The target was a recombinase from Lactobacillus equicursoris, possibly just one domain of it.

Target sequence: MAKFKNYHLDKYIDFEDNYGPIIEDSPEFGQILLDNKDCLEMFTRELEAKFTEKTVRKHLSNVEVYLNDFLALRLGEGPGEGCDVDNLNSFFSWMPSHLMYSDESTVKDTIAGLKRFFKLMLDKGVIEKVEYQEFLEMVKDNKEYWLEEMAQFNNFDDDSDFFFDY

Starting minibinder sequence: RLVYDIELMTLKKAKSVLEEMKEDKKEFKQAVREIEEELSDGSVSDERREELEEDKSLAKWFVRRFNIFIKAAKEEIKKKEEEAQ

Predicted starting complex, target first:
């Protein structure tokens, strides 16, 4: 049963279009995606209290990619596993080759969104204080590496590829 | 949504997405050609020229990204076909 009567999230994400078939066909992934939907609803409401619609869409979209496209669908893991250093390193290494519209600003914006999201998860008791503190330290330690990885990926032999048809 | 995780797709869906990416690439390549044609017109204002150069750079960036993603999709589709045997 849905946790919320009205989802503010629906203004920003067509959850049924994006994930409906997977939810119907896979009870394990389906429950993780439904749990994520409720976490993202709490996040949507938090963001709407502070930001314009444009900023809400940006943070929500970036965090959705991490929670749904990476943790849930690729790893089979819920939002409580999101602060893990191996998961985050793997995610930022995955992003350049799987998120079509990604660059260094995407890395920076996703970090900002994740900091806000996991602070909310701490406040709601989904994660513990030690997990949040370790997340913050891990981000500080690895942000430059993730930015360098993205920059390197985007500098590959670009003019030679323009004229080839695959 | 511009997330392309071909590994997680069925073979049928992966092939459909590959064709969509090829069509998108062609559209960006055509946009570059149209921009270059307009830039060759000596009457283009300095302000318009700056806008066109920015648009061209972005369109070329997308063509490069689609080339990378299309290559990866073709490799993954081939792998899926071999596994189905």
């Amino acid at each position: 049963m849905a946790k919320f009567k009205n989802y503010h999230l629906d203004k920003y994400i067509d959850f049924e279009d994006n994930y409906g078939p997977i939810i119907e066909d896979s009870p394990e992934f389906g429950q993780i995606l439904l749990d994520n939907k409720d976490c993202l609803e709490m996040f949507t409401r938090e963001l709407e209290a502070k930001f314009t619609e444009k900023t809400v869409r940006k943070h929500l979209s970036n965090v959705e990619v991490y929670l749904n496209d990476f943790l849930a669908l690729r790893l089979g893991e819920g939002p409580g596993e999101g602060c893990d250093v191996d998961n985050l390193n793997s995610f930022f290494s995955w992003m350049p080759s799987h998120l079509m519209y990604s660059d260094e600003s995407t890395v920076k914006d996703t970090i900002a969104g994740l900091k806000r999201f996991f602070k909310l998860m701490l406040d709601k008791g989904v994660i513990e204080k030690v997990e949040y503190q370790e997340f913050l330290e891990m981000v500080k330690d690895n942000k430059e590496y993730w930015l360098e990885e993205m920059a390197q990926f985007n500098n590959f032999d670009d003019d030679s590829d323009f004229f080839f048809d695959y | 949504r511009l997330v392309y995780d071909i590994e997680l797709m069925t073979l049928k869906k992966a092939k459909s997405v590959l064709e969509e990416m090829k069509e998108d690439k062609k559209e960006f390549k055509q946009a570059v050609r149209e921009i270059e044609e307009e830039l060759s017109d000596g009457s283009v204002s300095d302000e318009r020229r700056e806008e066109l150069e920015e648009d061209k750079s972005l369109a070329k960036w997308f063509v490069r990204r689609f080339n990378i993603f299309i290559k990866a999709a073709k490799e993954e589709i081939k792998k899926k076909e071999e596994e189905a045997q």

Every structure and binding outcome described here was predicted by computation, not measured.

The first variant carried Trp61→Phe in the binder's second helix, where the tryptophan lay against the target's Tyr101 and Ser102. It scored level with the starting design, which remained the running best. The smaller ring rested on target Asn154 instead, apparently an even trade.

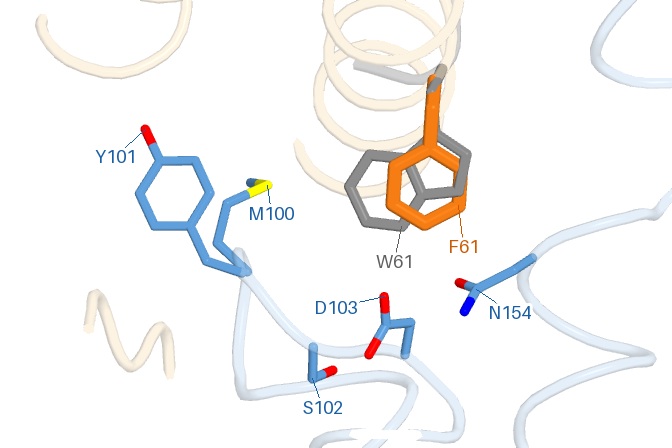
Trp61→Phe near target Tyr101, Ser102 and Asn154, with the old side chain gray, the new one orange and target residues blue. Each close-up shows one of several predicted models, with close polar atoms joined by dashes; some don't hold up in repeat predictions, and the text doesn't count them.

Asp5→Thr and Lys29→Asn were tested together. Asp5, in the binder's N-terminal loop, formed a salt bridge with target Arg74 and touched His98; Lys29, in the first helix, paired with target Asp165 and touched Phe162. The variant was far less likely to bind, by the model, and could not be placed reliably. Neutral side chains cannot form salt bridges, a plausible cause, though the two losses could not be separated.

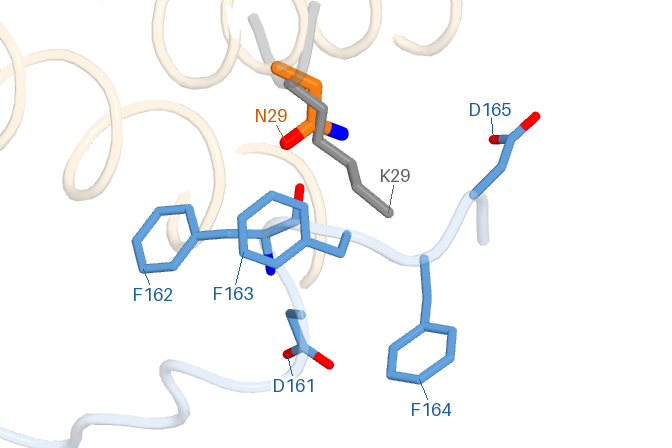
Lys29→Asn near target Phe162 and Asp165.

Next came Arg1→Gly, Arg64→Phe and Phe69→Gln. On the target, Arg1 had engaged Tyr19 and Asp69, Arg64 had paired with Asp158, and Phe69 had covered Ser97 through Met100. The combination was predicted to impair binding severely. No dependable arrangement emerged. Replacing a broad aromatic contact with a polar amide may have been costly, but the other mutations could also have contributed.

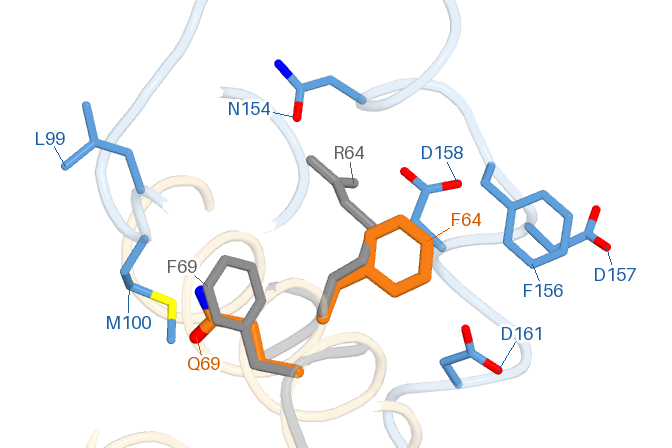
Arg64→Phe and Phe69→Gln overlaid on the earlier pose, near target Leu99, Met100 and Asp158.

Another variant combined Arg1→His, Trp61→Phe and Arg64→Ser, altering the residues that met target Tyr19 and Asp69, Tyr101 and Ser102, and Asp158, respectively. Predicted binding was essentially unchanged, and the variant was not kept. His1 only grazed target Ser61 and Leu99, Phe61 met Asn154, and Ser64 brushed Phe156 and Asp158. Binder Arg65 also lost its side-on contact with target Met100. The salt bridges of the two replaced arginines seemed dispensable.

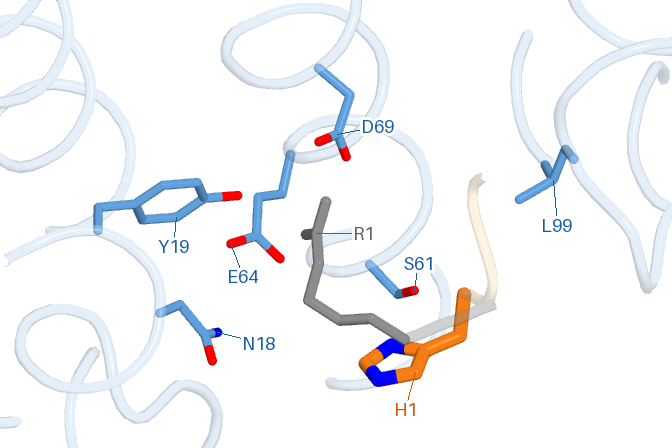
Arg1→His near target Tyr19, Ser61, Asp69 and Leu99.

Arg1→His and Arg64→Ser were then joined by Phe62→Tyr, at a second-helix position touching target Tyr101. This variant was expected to be a stronger binder and became the running best. His1 now nestled against target Ser61, Val65 and Leu99 and hydrogen-bonded to Asn62. Tyr62 kept the Tyr101 contact, and Ser64 rested on target Phe156. Binder Leu8 and Met9 reached target Tyr19, and Lys13 reached Asn18, although Lys25 lost its salt bridge to Asp165. A better-seated N-terminal region may explain the gain, which no single mutation could claim.

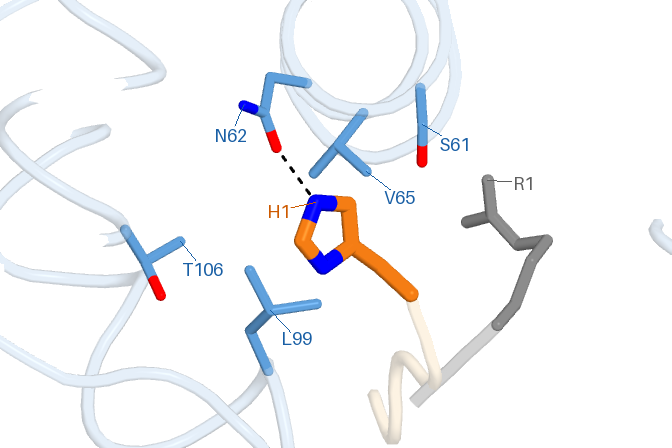
Arg1→His near target Ser61, Asn62, Val65 and Leu99, with the old binder overlaid on the new pose.

On this background, Glu7→Gln, Lys25→Leu and Phe69→Ile were introduced. Loop residue Glu7 had paired with target Arg74, Lys25 had skimmed target Asp161, and Phe69 had covered target Ser97 through Met100. The set was computed to be highly unfavorable, and the binder's position became uncertain. Losing the salt bridge or the flat ring could account for this; both variants lacking Phe69 fared badly, but neither changed it alone.

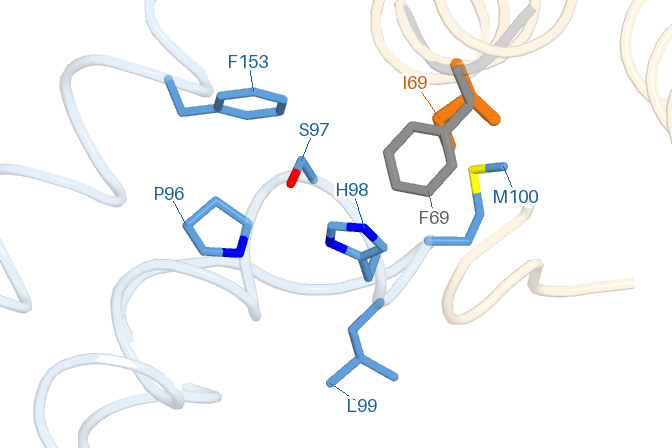
Phe69→Ile overlaid on the earlier pose, near target Ser97, His98, Leu99 and Met100.

Ser40→Ala changed a first-helix residue with no consistent target contact. It scored about the same as the running best and was not retained. Ala40 likewise stayed clear of the target. Elsewhere, binder Lys25 engaged target Phe164 and Asp165, and Lys60 paired with Asp159, so these polar contacts evidently could appear without a predicted benefit.

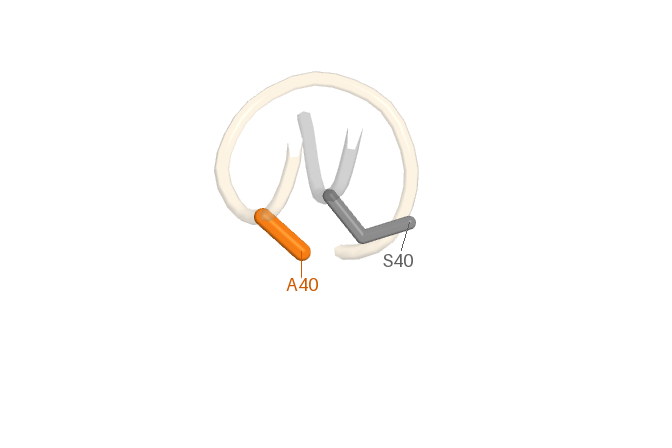
Ser40→Ala, with no target residue close enough to draw.

Ser64→Thr added a methyl group to the serine resting on target Phe156. The model made this variant much less likely to bind. The pose shifted: Thr64 met target Asn154, and despite new contacts from binder Phe28 and Trp61, residues Leu8, Met9 and Lys13 lost hold of target Tyr19 and Asn18. Since the starting design accommodated arginine here, size alone was an unlikely cause; branching next to the helix backbone may have disturbed the fit.

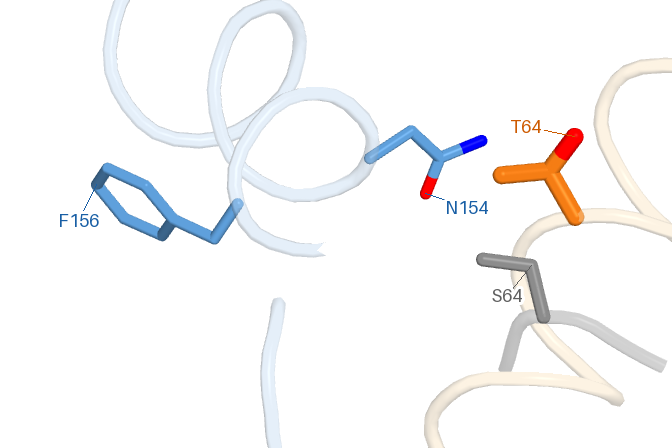
Ser64→Thr near target Asn154 and Phe156.

Lys60→Tyr replaced a second-helix lysine lying against target Phe162. A much weaker binder was expected. Tyr60 still touched Phe162, but the same binder contacts with target Tyr19 and Asn18 disappeared. The local contacts did not explain this, though a rigid ring might have altered how the whole binder sat.

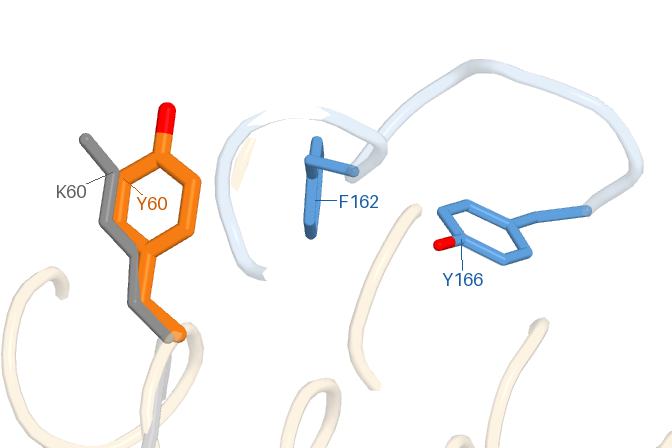
Lys60→Tyr near target Phe162 and Tyr166.

The next variant contained Leu2→Ile, Met9→Arg and Trp61→Phe. On the target, Leu2 had touched Met100 and Tyr101, Met9 had touched Tyr19, and Trp61 had spanned Tyr101 through Asp103 and Phe156. It scored far below the running best. Ile2 kept a backbone hydrogen bond to target Met100 but no longer pressed against that residue. Arg9 left Tyr19 for a salt bridge with target Glu24, Phe61 met Asn154, and binder Lys13 lost Asn18. Because Phe61 had been tolerated earlier, the lost hydrophobic contacts in the loop were the likelier cause.

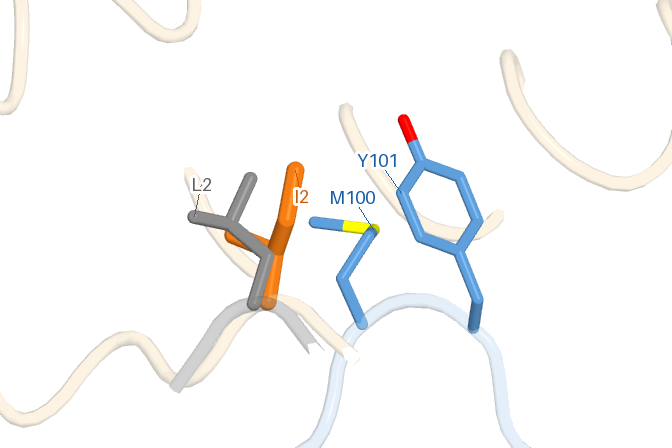
Lys-free ring and side-chain contacts aside, the view shows Leu2→Ile near target Met100 and Tyr101.

Lys13→Arg and Lys29→Pro both altered the first helix, where Lys13 hydrogen-bonded to target Asn18 and Lys29 paired with target Asp165. The pair was computed to be neutral and was not carried forward. Arg13 preserved the Asn18 interaction, Pro29 just reached target Tyr166, and binder Asn67 gained a hydrogen bond to the backbone of target Asp161. The Lys29 salt bridge thus looked expendable, pointing toward Asp5 as the costlier loss in the earlier double mutant.

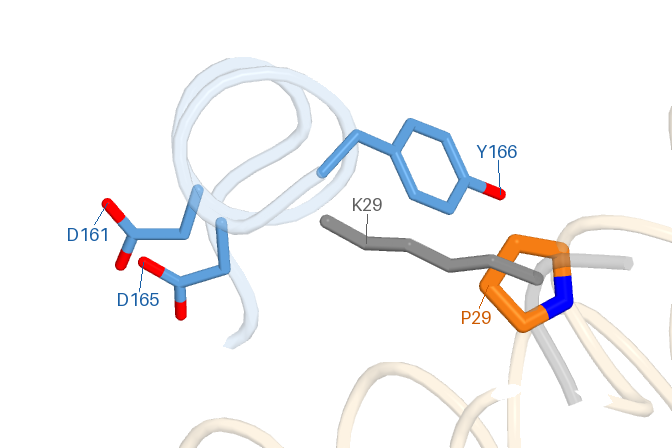
Lys29→Pro near target Asp161, Asp165 and Tyr166.

His1→Leu, Asp5→Tyr and Leu8→Phe all fell in the N-terminal loop. His1 had occupied the patch around target Asn62, Asp5 had paired with target Arg74, and Leu8 had fitted among target Tyr19, Ile22, Leu73 and Arg74. Together they were predicted to impair binding greatly. The binder adopted a different pose, with Leu1 on target Met100, Tyr5 on Ser61, and Phe8 on Arg57 and Lys58. Bulkier rings and the loss of polar anchors probably made the loop a poor match for its former site.

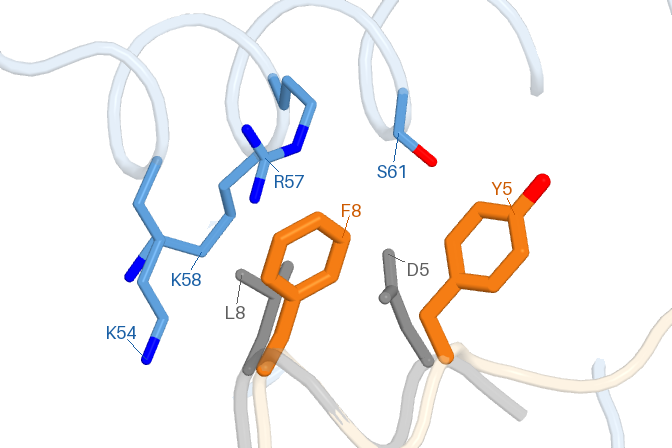
Asp5→Tyr and Leu8→Phe near target Arg57, Lys58 and Ser61, with the old binder overlaid on the new pose.

Ser16→Glu changed a first-helix residue with no lasting target contact, while Ile68→Ala shortened a second-helix residue touching target Phe153. The variant was more likely to bind, by the model, and became the running best. Glu16 made no steady contact either, and Ala68 only brushed Phe153, but binder Lys60 paired with target Asp159 and Asn67 bonded to the Asp161 backbone. Both contacts had appeared in neutral variants, so they did not explain the gain. Less bulk at position 68 or better helix formation might have helped.

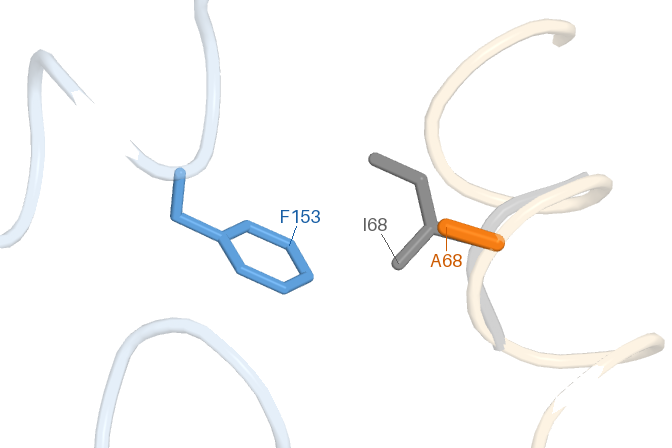
Ile68→Ala beside target Phe153.

Trp61→Thr and Arg65→Ser followed. Trp61 now touched target Asp103, Asn154 and Phe156. Arg65, a helical turn away, hydrogen-bonded to the backbone of target Pro96, Leu99 and Met100 and to Ser102 and Asn154, while lying against Phe153 and Phe156. This variant was expected to be a far weaker binder. Thr61 lost steady contact, Ser65 scarcely reached Met100 and Asn154, and the polar links from binder Lys60 and Asn67 vanished. New contacts from binder Lys29 and Ser64 did not compensate. Both replacements were probably too short to fill the site.

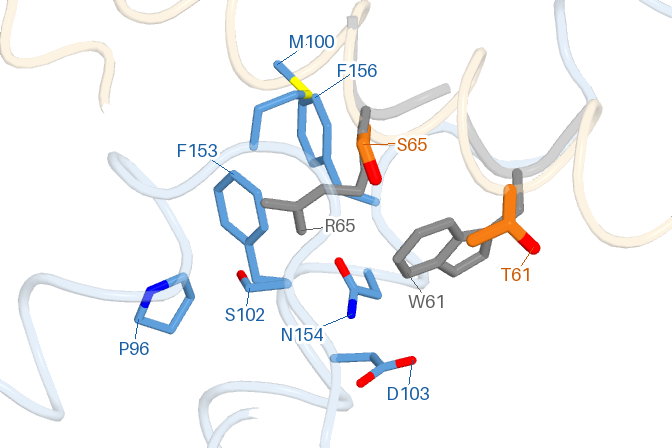
Trp61→Thr and Arg65→Ser near target Pro96, Met100, Ser102 and Asn154.

Trp61→Phe was then applied alone to the running best, where the tryptophan met target Asp103, Asn154 and Phe156. It was predicted to improve binding and was carried forward. Phe61 kept Asn154 and Phe156, while binder Lys60 lost its salt bridge to Asp159. This mutation had been neutral in the starting design, so its value seemed to depend on context, perhaps because the smaller neighbors at positions 64 and 68 let a compact ring settle better.

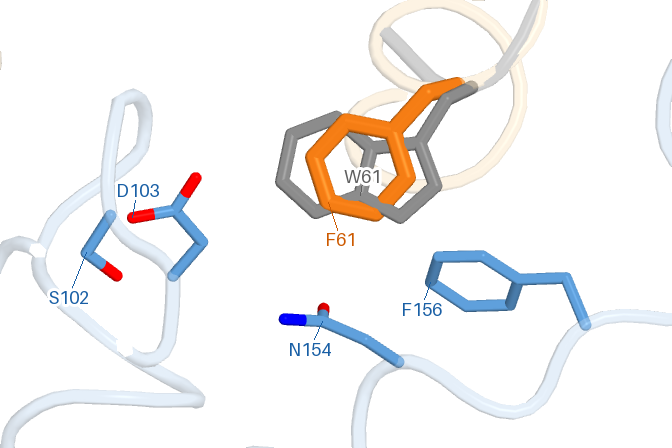
Trp61→Phe near target Asp103, Asn154 and Phe156.

Arg65→Glu reversed the charge of the residue bonded to the target backbone at Pro96, Leu99 and Met100. It was computed to be strongly unfavorable, and the model found no trustworthy placement. Arginine can donate hydrogen bonds to backbone carbonyl oxygens, whereas glutamate cannot and would be repelled by them, which probably explains the result.

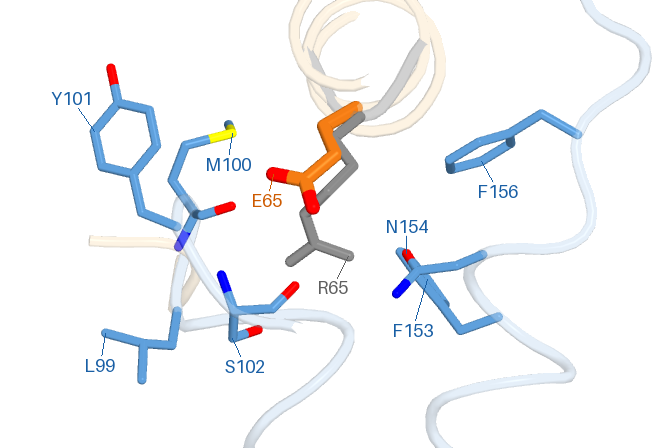
Arg65→Glu overlaid on the earlier pose, near target Leu99, Met100, Ser102 and Asn154.

Met9→Gly and Ser64→Leu changed the residues touching target Tyr19 and Phe156, respectively. The variant scored below the running best. Leu64 still met Phe156, but Gly9 only grazed target Asn18 and Pro21. Binder Asp5 and Thr10 lost target Tyr19 and Pro21, and Glu7 exchanged its Arg74 salt bridge for a hydrogen bond to His98. Glycine may have loosened the loop, although a cost from leucine could not be excluded.

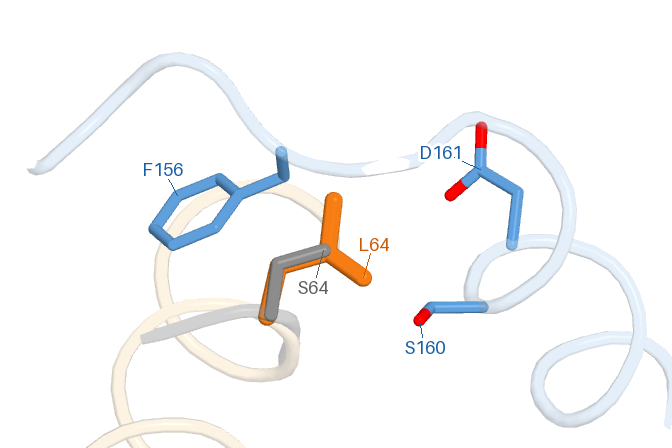
Ser64→Leu near target Phe156, Ser160 and Asp161.

The best design overall carried Arg1→His, Ser16→Glu, Trp61→Phe, Phe62→Tyr, Arg64→Ser and Ile68→Ala. It had a confidently modelled interface and was expected to be a far stronger binder than the start.

Final sequence: HLVYDIELMTLKKAKEVLEEMKEDKKEFKQAVREIEEELSDGSVSDERREELEEDKSLAKFYVSRFNAFIKAAKEEIKKKEEEAQ

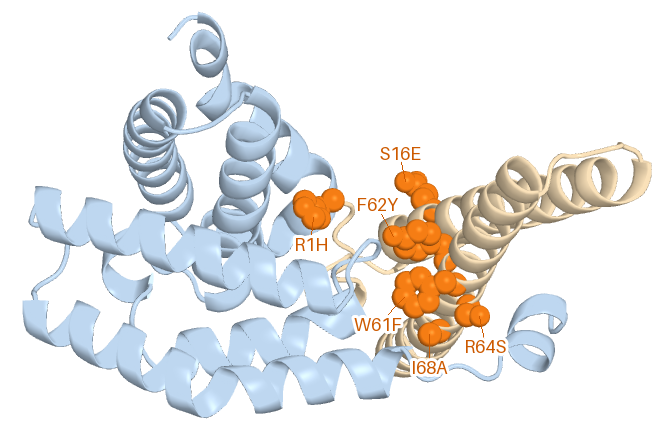
The final complex, with the target pale blue, the binder pale orange and side chains that differ from the start as orange spheres.

The predictions favored a binder that gripped the target's Pro96 to Ser102 stretch with both its N-terminal loop and its second helix. Arginine at binder position 65 had the clearest support, as a long hydrogen-bond donor to the target backbone. Around it, the favored design had phenylalanine at 69 over target Ser97 through Met100, phenylalanine at 61 against Asn154 and Phe156, tyrosine at 62 against Tyr101, and small residues at 64 and 68.

In the loop, the predictions favored backbone hydrogen bonds from binder positions 2 and 4 to target Met100 and His98, histidine at 1 near Asn62, acidic residues at 5 and 7 facing Arg74, and aliphatic side chains at 2, 8 and 9, the latter two against Tyr19. Most of these preferences rested on combined mutations and were therefore less certain.

The predictions argued against glutamate at binder position 65, threonine at 64, tyrosine at 60, and changes that pulled the loop away from target Asn18 and Tyr19. Salt bridges to the target's acidic C-terminal tail came and went with no consistent effect on predicted binding.